Minibinder variants against the cyanophage baseplate Pam3 plug gp18 domain-containing protein

The surface covered by the binder consisted mostly of loops, together with a few strand residues and a short helical stretch. It offered aromatic and aliphatic side chains mixed with polar ones and exposed backbone. It belonged to the target, a cyanophage baseplate Pam3 plug gp18 domain-containing protein from Bacillota. All structures and binding outcomes described here were predicted by computer, and none was measured.

Target sequence: MAYQKIPLTTAPNQKFTCTLQIDGQNKALSFFVAWNSIAGYWIMGITDEATNNVLLSSIPLIPGDPPAANILEQYSYLGIGSAYVVNTGNSATEFPNDSNLGVDWILIWSDTPI

Starting minibinder, 78 residues: DYRFIDYMYDQLAIAEYYVDNGLFKSPEEAAQFTEGFFDAFYDFVENADLSKKELKEHRAAFFKVIRKLNNVAQKVQQ

Predicted complex (target, then binder):
């Protein structure tokens, strides 16, 4: 069982690639993360790096209520793992804003649901 | 009056009805339903000229519905 922190920042438009170990195999995923300045929340899209296929395009980066906190739950058929938006305990905010993503709110990736 | 918040909860009720009755043909169809809901909210807030208070209210409802839609997604995967 492995998990890893996806390196997010407060940059309003972020694009980067991560290689994740999924079912014992390395899978390269391209991440798009953007601040929706109108509605005040972050969105994330994921592309399969090897095929350039868009896997998902606009999921909100928000925490969930336990135990259903996995923001990739509806995408489990894609076999790309699970992801969790987690408060590091340093913020009273209820979800990531434009000043605290990657600082008070981190994105944790896990091969299997935590 | 029928508000966008009412629309959001109607979409949740539709999704719950679909999963409870086996009407989603695949997990991908359920994911597409949820993405359409994300897009509808984006379009609404972009076009509705909401006050700061109205935005916070609609966003809070949007997040509540998203969390409940995650429960629907769990059932579809079962």
């Amino acid at each position: 069982m492995a998990y890893q922190k996806i390196p997010l920042t407060t940059a309003p438009n972020q694009k980067f690639t991560c290689t994740l170990q999924i079912d014992g195999q390395n899978k390269a995923l391209s991440f798009f993360v953007a601040w929706n300045s109108i509605a005040g929340y972050w969105i994330m899209g994921i592309t399969d790096e090897a095929t350039n296929n868009v896997l998902l395009s606009s999921i909100p980066l928000i925490p969930g209520d336990p135990p259903a906190a996995n923001i990739l739950e509806q995408y489990s058929y894609l076999g790309i793992g699970s992801a969790y938006v987690v408060n590091t305990g340093n913020s009273a905010t209820e979800f990531p804003n434009d000043s605290n993503l990657g600082v008070d709110w981190i994105l944790i990736w896990s091969d299997t649901p935590i | 009056d029928y508000r966008f918040i009412d629309y959001m909860y109607d979409q949740l009720a539709i999704a719950e009805y679909y999963v409870d009755n086996g009407l989603f043909k695949s997990p991908e169809e359920a994911a597409q339903f949820t993405e359409g809901f994300f897009d509808a909210f984006y379009d609404f807030v972009e076009n509705a000229d909401l006050s700061k208070k109205e935005l916070k209210e609609h966003r809070a409802a949007f997040f509540k519905v998203i969390r409940k839609l995650n429960n629907v997604a769990q059932k579809v995967q079962q």

The binder met the target with its second and third helices. Helix 2 (contact positions 27 to 46) ran from target Tyr77 past Pro60 to Ile38 and Ala39. Helix 3 (contact positions 55 to 77) ran back across target Tyr41, Ile62 and Phe95 to Glu73 and Ser76. Each design was made from the reference, meaning the best design so far, and compared with it. The starting binder was the first reference.

Design 1. F41L and R59I changed a residue in each helix. Binder Phe41 had rested on target Tyr41, while binder Arg59 had hydrogen-bonded to the backbone of target Ala39 and lain against Phe95. Taken together, the mutations appeared to strongly disfavor predicted binding and were dropped. The variant could not be placed reliably on the target. Losing the aromatic ring, the hydrogen bond or both may have been responsible.

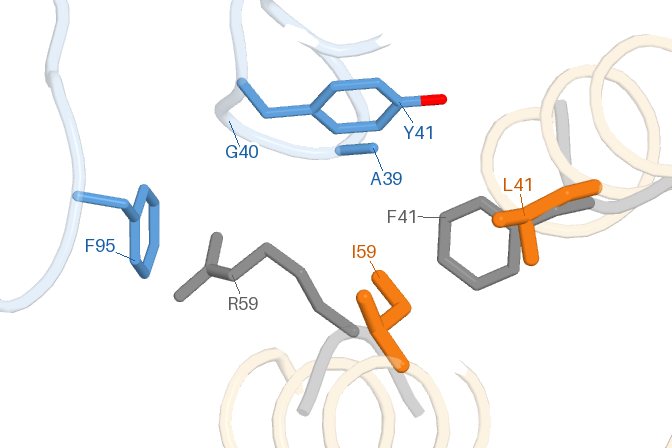
R59I and F41L near target Ala39, Tyr41 and Phe95, with the variant laid onto the earlier design's pose, old side chains in gray, new ones in orange and target residues in blue. Only one of the repeated predictions is pictured each time, with dashes for its possible hydrogen bonds; only those that persist from model to model count as bonds in the text.

Design 2. F38I replaced a helix 2 phenylalanine that had lain against target Ile59 and Pro60. According to the prediction, the variant bound better than the reference, and it became the new reference. The isoleucine sat on target Ser58 and Ile59. Binder Arg67 gained contact with target Ile62, and binder Asn70 with target Glu73 and the Gln74 backbone, while binder Val45 and Ile66 lost some packing. Removing the rigid ring may have let the helices settle more favorably.

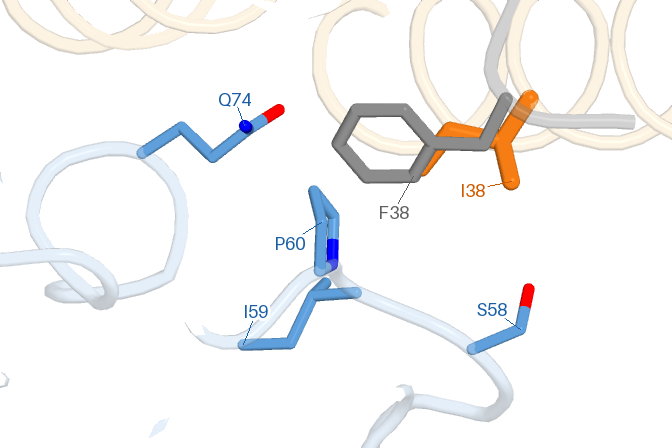
F38I beside target Ser58, Ile59 and Pro60.

Design 3. F63Y and N70V both fell in helix 3. Binder Phe63 had sat among target Tyr41, Ile62 and Phe95, and binder Asn70 had hydrogen-bonded to the backbone of target Asn70, Glu73 and Gln74. Relative to the reference, predicted binding deteriorated sharply, and the pair was discarded. No dependable bound structure emerged. A hydroxyl in a hydrophobic site could have been costly, as could a valine side chain unable to form hydrogen bonds.

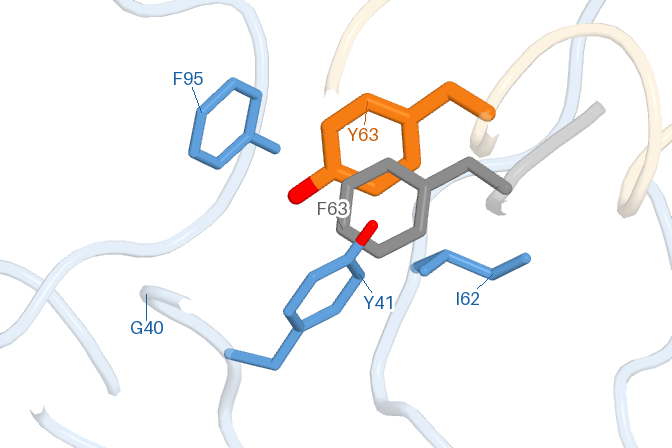
F63Y among target Tyr41, Ile62 and Phe95.

Design 4. E35S shortened a helix 2 glutamate that had hydrogen-bonded to target Ser57 and Tyr75, and N70L replaced the asparagine bonded to the target backbone. Introduced into the reference, they produced a large loss in modelled binding and were not kept. Binder Ser35 only grazed target Gln74 and Tyr75, and binder Leu70 lay against target Ile71. Both positions had given up hydrogen bonds, which new contacts along helix 2 apparently did not make up for.

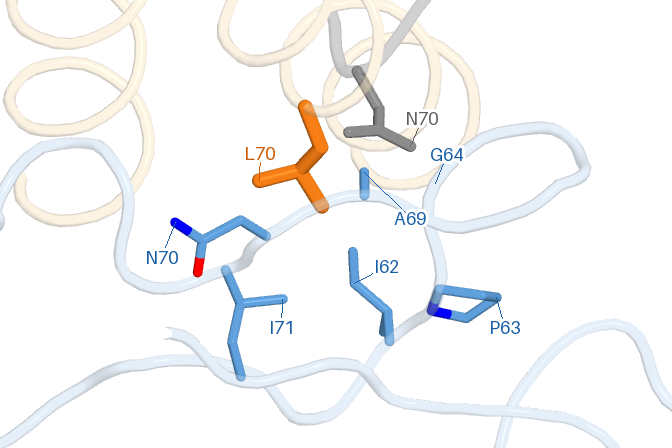
N70L near target Ile62, Asn70 and Ile71, with the old binder laid onto the new pose.

Design 5. Q74R and Q77D altered the end of helix 3. Binder Gln74 had touched target Glu73, and binder Gln77 had hydrogen-bonded to target Ser76 and the Gln74 backbone. The variant's predicted affinity was roughly maintained, and the reference stayed. Binder Arg74 formed a salt bridge with target Glu73 and reached Pro67, whereas binder Asp77 made no lasting contact. A gain and a loss may have cancelled, or neither position mattered much.

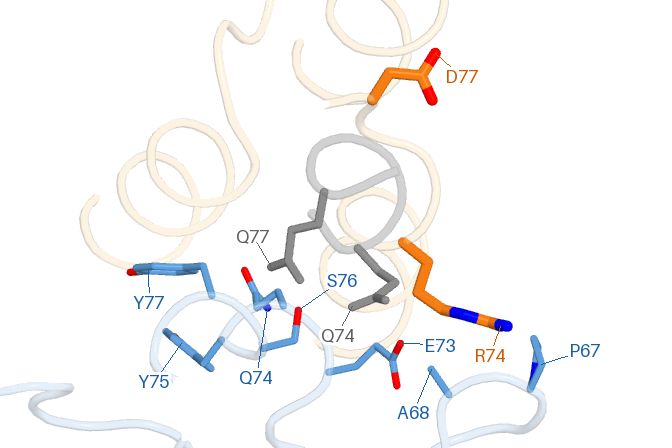
Q74R and Q77D near target Pro67, Glu73 and Ser76.

Design 6. F63W enlarged the binder ring that had sat among target Tyr41, Ile62 and Phe95. The computation placed it far below the reference, and it was rejected. The variant had no convincing position on the target. Because this mutation stood alone, it pointed to position 63 as sensitive, probably because the site had too little room for an indole.

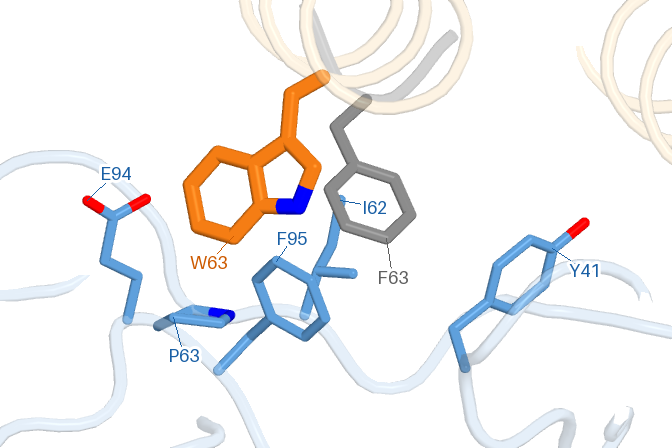
F63W among target Tyr41, Ile62 and Phe95.

Design 7. P27L replaced the proline at the start of helix 2, which had rested on target Tyr77, and F63I removed the ring facing target Tyr41, Ile62 and Phe95. Taken as a pair, they appeared to weigh heavily against predicted binding and were set aside. The bound arrangement was too uncertain to read. A branched isoleucine may have filled the space of a flat ring poorly, although losing the proline could also have contributed.

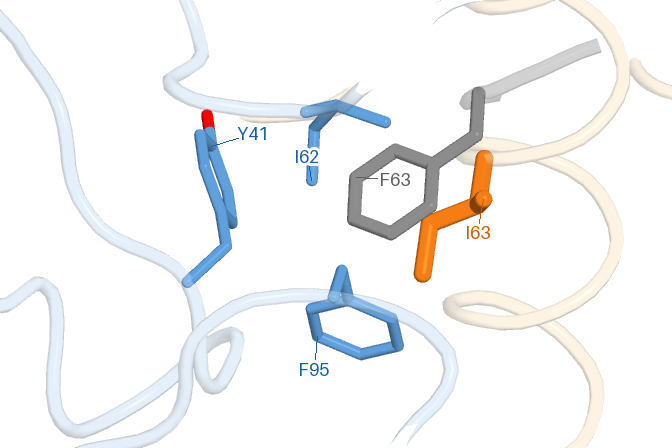
F63I with target Tyr41, Ile62 and Phe95.

Design 8. N71K changed a helix 3 asparagine that had only brushed target Glu73. The variant was predicted to bind better than the reference, so N71K joined F38I in the new reference. The lysine itself still scarcely reached Glu73, but binder Val45 regained target Ala39, binder Gln74 met target Gln74, and binder Gln77 bonded to the target Glu73 backbone. Longer-range attraction to the glutamate may have helped, since the lysine's direct contacts did not explain the gain.

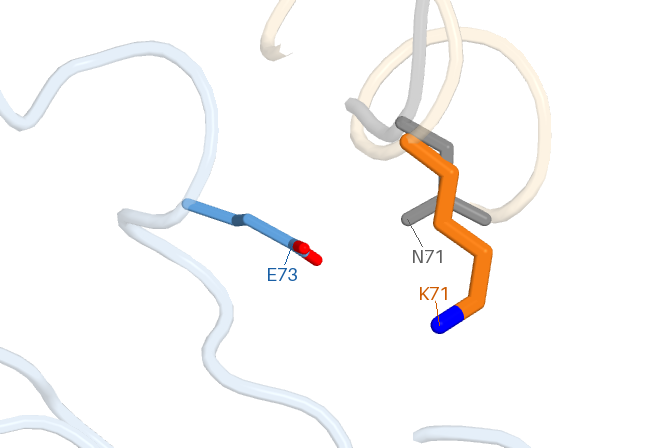
N71K near target Glu73.

Design 9. P27N and V45Y changed opposite ends of helix 2, where Pro27 had rested on target Tyr77 and Val45 on target Ile38 and Ala39. Compared with the reference, computed binding deteriorated greatly, and neither mutation was retained. Binder Asn27 made only glancing contact around target Tyr77, and binder Tyr45 kept target Ile38 but not Ala39. Helix 3 also lost contacts with target Gln74. Poorer packing at either end could have unsettled the binder.

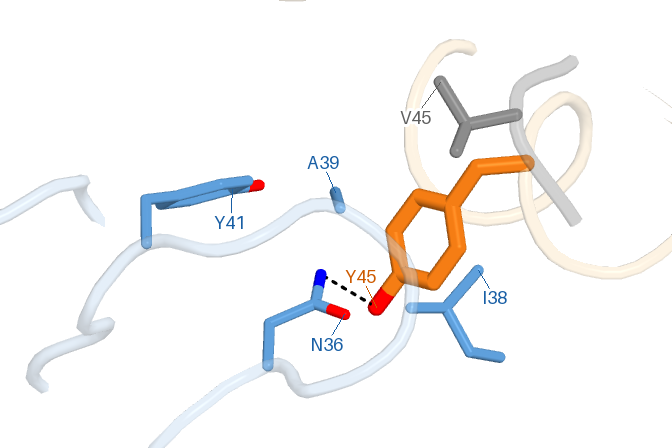
V45Y near target Asn36, Ile38 and Ala39.

Design 10. F62M and F63Y changed neighboring rings in helix 3. Binder Phe62 had covered target Tyr41 and Pro60, and binder Phe63 had met target Tyr41, Ile62 and Phe95. Placed in the reference, the pair produced a steep loss in predicted binding and was dropped. The methionine no longer reached target Pro60, and the tyrosine no longer reached target Tyr41. This hydrophobic cluster probably fitted less well, though the share of each mutation was unclear.

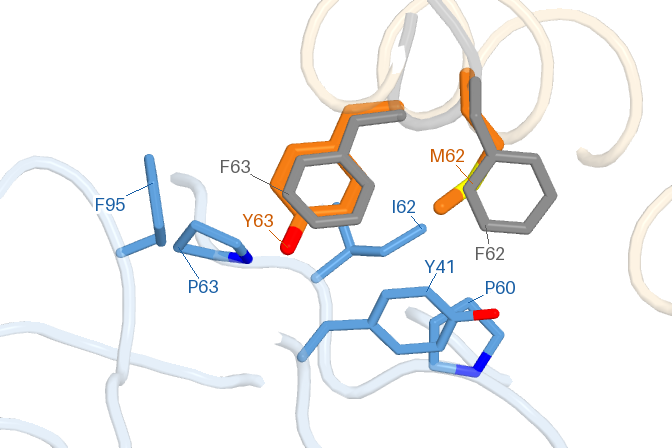
F63Y and F62M with target Tyr41, Pro60, Ile62 and Phe95.

Design 11. E35Q neutralized the glutamate bonded to target Ser57 and Tyr75, and F62V shrank the residue covering target Tyr41 and Pro60. The variant's expected affinity decreased greatly, leaving the reference in place. Binder Gln35 kept its hydrogen-bond partners and also bonded to the backbone of target Ser57 and Ser58, while binder Val62 had no stable contact. The missing ring was therefore the likelier cause, although it was not tested separately.

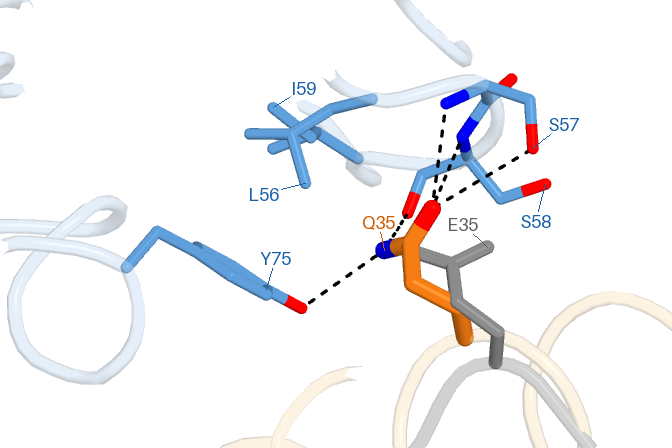
E35Q beside target Leu56, Ser57, Ser58 and Tyr75.

Design 12. R67Y replaced a helix 3 arginine that had lain along target Ile62 and Gly64 and bonded to the Pro63 backbone. The prediction placed it about level with the reference, and it was not adopted. The tyrosine lay on target Gly64, Asp65 and Ala69, and binder Lys71 formed a salt bridge with target Glu73. These contacts may have compensated for the lost hydrogen bond.

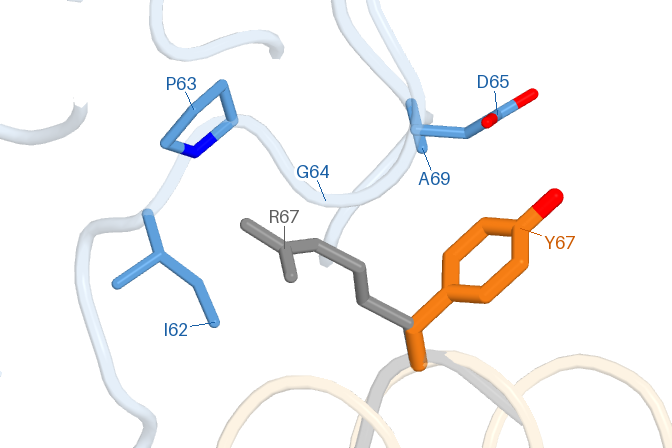
R67Y near target Pro63, Gly64, Asp65 and Ala69.

Design 13. P27Y and A30H put larger residues early in helix 2, where Pro27 had rested on target Tyr77 and Ala30 had hardly reached target Gln74. Together they appeared to strongly disfavor modelled binding and were discarded. Binder Tyr27 still met target Tyr77 and binder His30 remained marginal, but contacts elsewhere with target Asn36 and Gln74 disappeared. The added bulk, or the loss of a proline suited to starting a helix, may have shifted the binder.

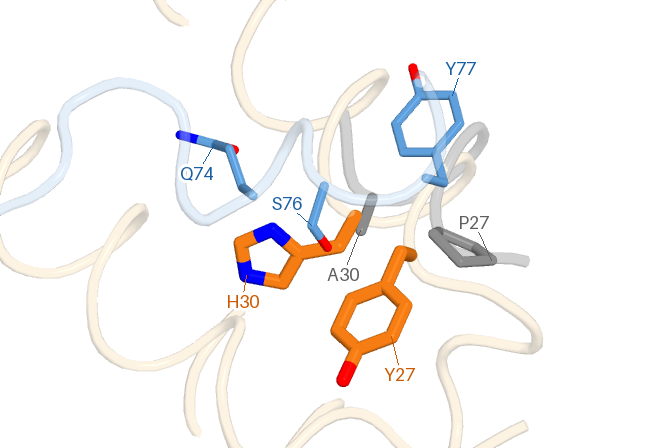
P27Y and A30H near target Gln74, Ser76 and Tyr77.

Design 14. Y42L replaced a helix 2 tyrosine that had touched target Asn36, and Q74A trimmed a helix 3 glutamine lying against target Glu73 and Gln74. According to the prediction, this variant bound better than the reference, and both mutations were carried forward. Binder Leu42 settled on target Tyr41 and Ile43, binder Ala74 kept the glutamine's partners, and binder Lys71 gained a salt bridge with target Glu73. Either the new hydrophobic packing or less crowding near the glutamate could have helped.

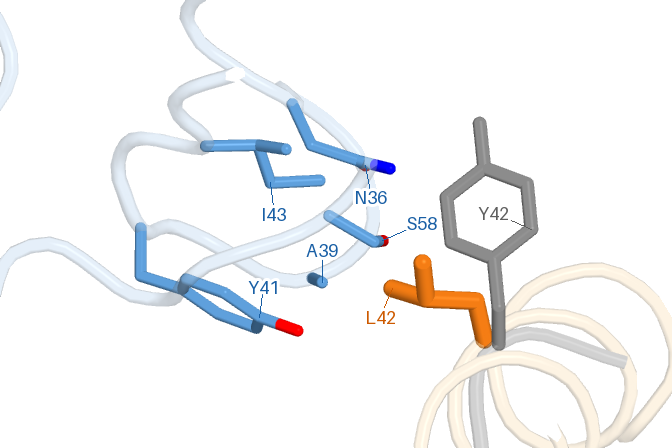
Y42L near target Asn36, Tyr41 and Ile43.

Design 15. E35Y replaced the glutamate that, in the new reference, had hydrogen-bonded to target Ser57. Predicted binding persisted essentially unchanged, and the glutamate was kept. The tyrosine bonded to the backbone of target Ser57 and leaned on Tyr75. Binder position 35 thus seemed not to need a negative charge, at least when its side chain could still reach a polar partner.

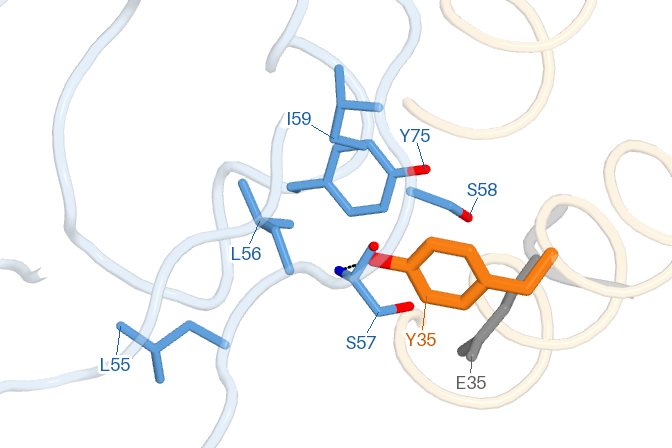
E35Y beside target Ser57 and Tyr75.

Design 16. I38R put a long, charged side chain in place of the isoleucine resting on target Ser58. Introduced into the reference, it produced little net change in computed binding and was not retained. The arginine stretched over target Ser58, Ile59 and Pro60, hydrogen-bonding to Ser58, Tyr75 and the nearby backbone. Its flexible chain may have fitted where the original ring was awkward, with the cost of shedding water offsetting the added bonds.

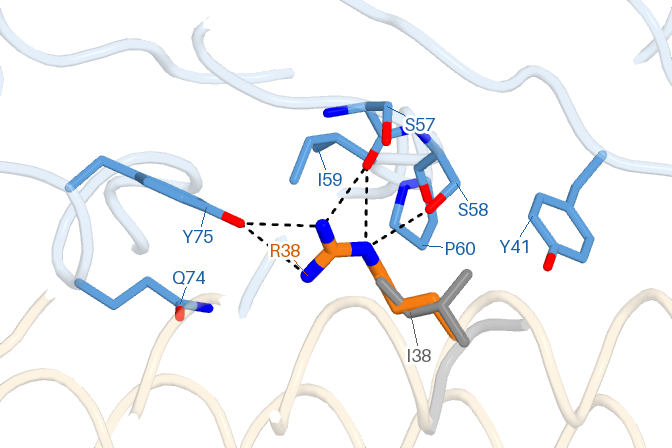
I38R with target Ser57, Ser58, Ile59, Pro60 and Tyr75.

Design 17. E28Q removed the charge from a helix 2 residue that had lain against target Tyr77. The variant's modelled affinity stayed about the same, and the reference stood. The glutamine touched the same tyrosine, suggesting that this contact depended more on the shape of the side chain than on its charge.

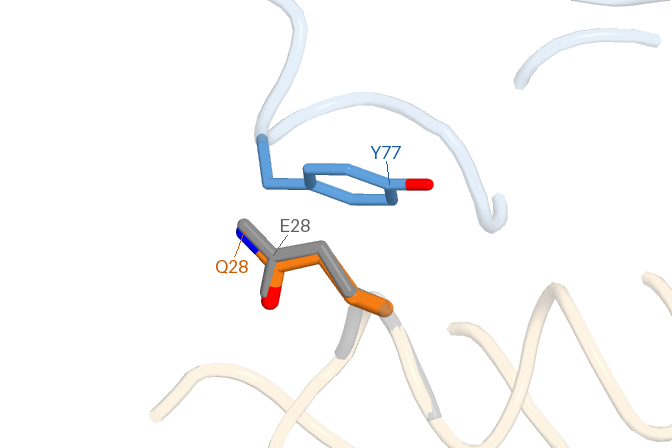
E28Q beside target Tyr77.

Design 18. R67D reversed the charge of the arginine that had touched target Ile62 and bonded to the Pro63 backbone. The computation put it roughly level with the reference, and it was not carried forward. The aspartate met target Gly64 and bonded to the Asp65 backbone, close to that residue's own negative charge, while binder Lys71 lost its salt bridge. The contacts did not fully explain this tolerance, though exposure to water may have softened the repulsion.

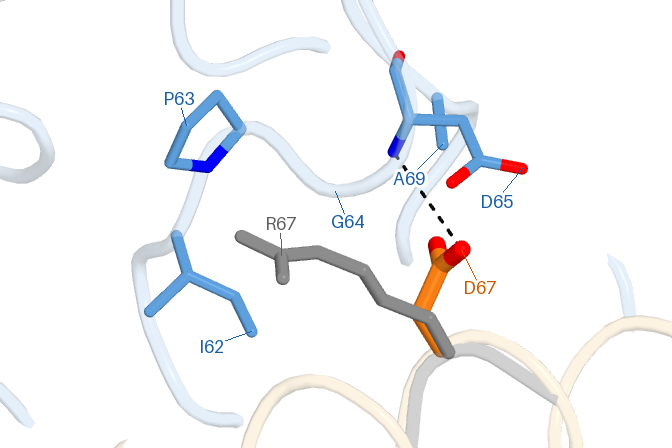
R67D near target Pro63, Gly64 and Asp65.

Design 19. F63Y added a hydroxyl to the binder ring seated among target Tyr41, Ile62 and Phe95. Taken on its own, it appeared to strongly disfavor predicted binding and was rejected. The tyrosine kept target Tyr41 and Phe95 but lost Ile62, and binder Ile38 and Leu42 lost target Ser58 and Ile43, respectively. The site probably could not accept the extra length or polarity without displacing the binder.

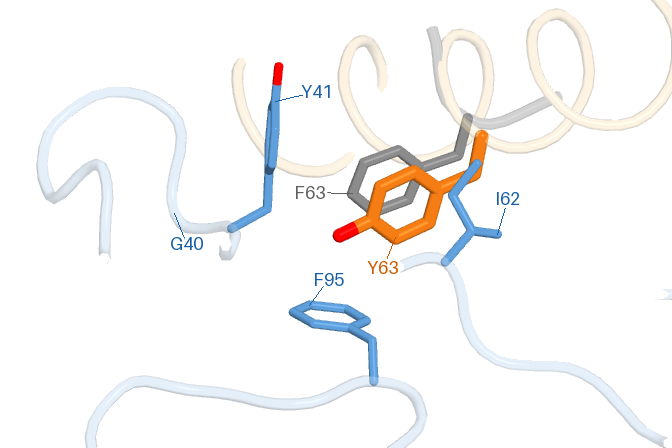
F63Y with target Gly40, Tyr41, Ile62 and Phe95.

The best design overall was design 14, which carried F38I, Y42L, N71K and Q74A. It was predicted to bind far better than the starting binder, and its interface was modelled with confidence.

Final sequence: DYRFIDYMYDQLAIAEYYVDNGLFKSPEEAAQFTEGFIDAFLDFVENADLSKKELKEHRAAFFKVIRKLNKVAAKVQQ

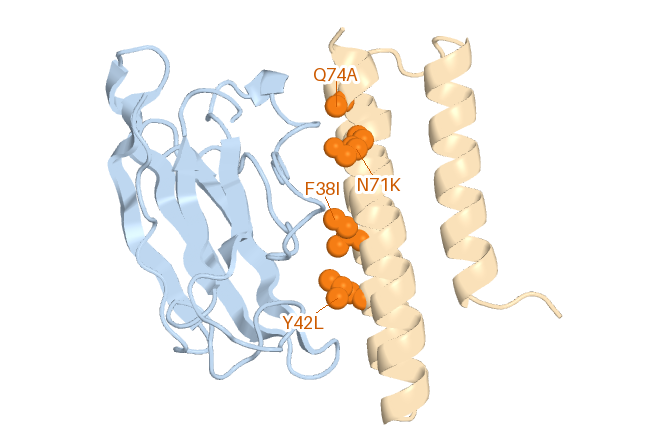
The whole final complex, with the target in pale blue, the binder in pale orange and side chains that differ from the start as orange spheres.

The predictions most clearly favored phenylalanine at binder position 63, against target Tyr41, Ile62 and Phe95. Tyrosine and tryptophan each caused a large predicted loss alone, and isoleucine did so within a pair. They also favored keeping binder Pro27, Phe41, Val45 and Phe62 for packing, and Arg59 and Asn70 for hydrogen bonds to the target backbone. That advice was less certain, because these residues were changed only in pairs.

Around this core, the predictions favored isoleucine over phenylalanine at binder position 38, with arginine about as good, and lysine at 71 near target Glu73. Leucine at 42, on target Tyr41 and Ile43, was favored in combination with alanine at 74. Binder positions 28, 35 and 67 accepted single mutations that changed their charge, and extra hydrogen bonds did not reliably improve predicted binding. The changes to avoid were any tested substitute for binder Phe63 and, more tentatively, a smaller residue at 62, a nonpolar one at 70 or replacement of the proline at 27.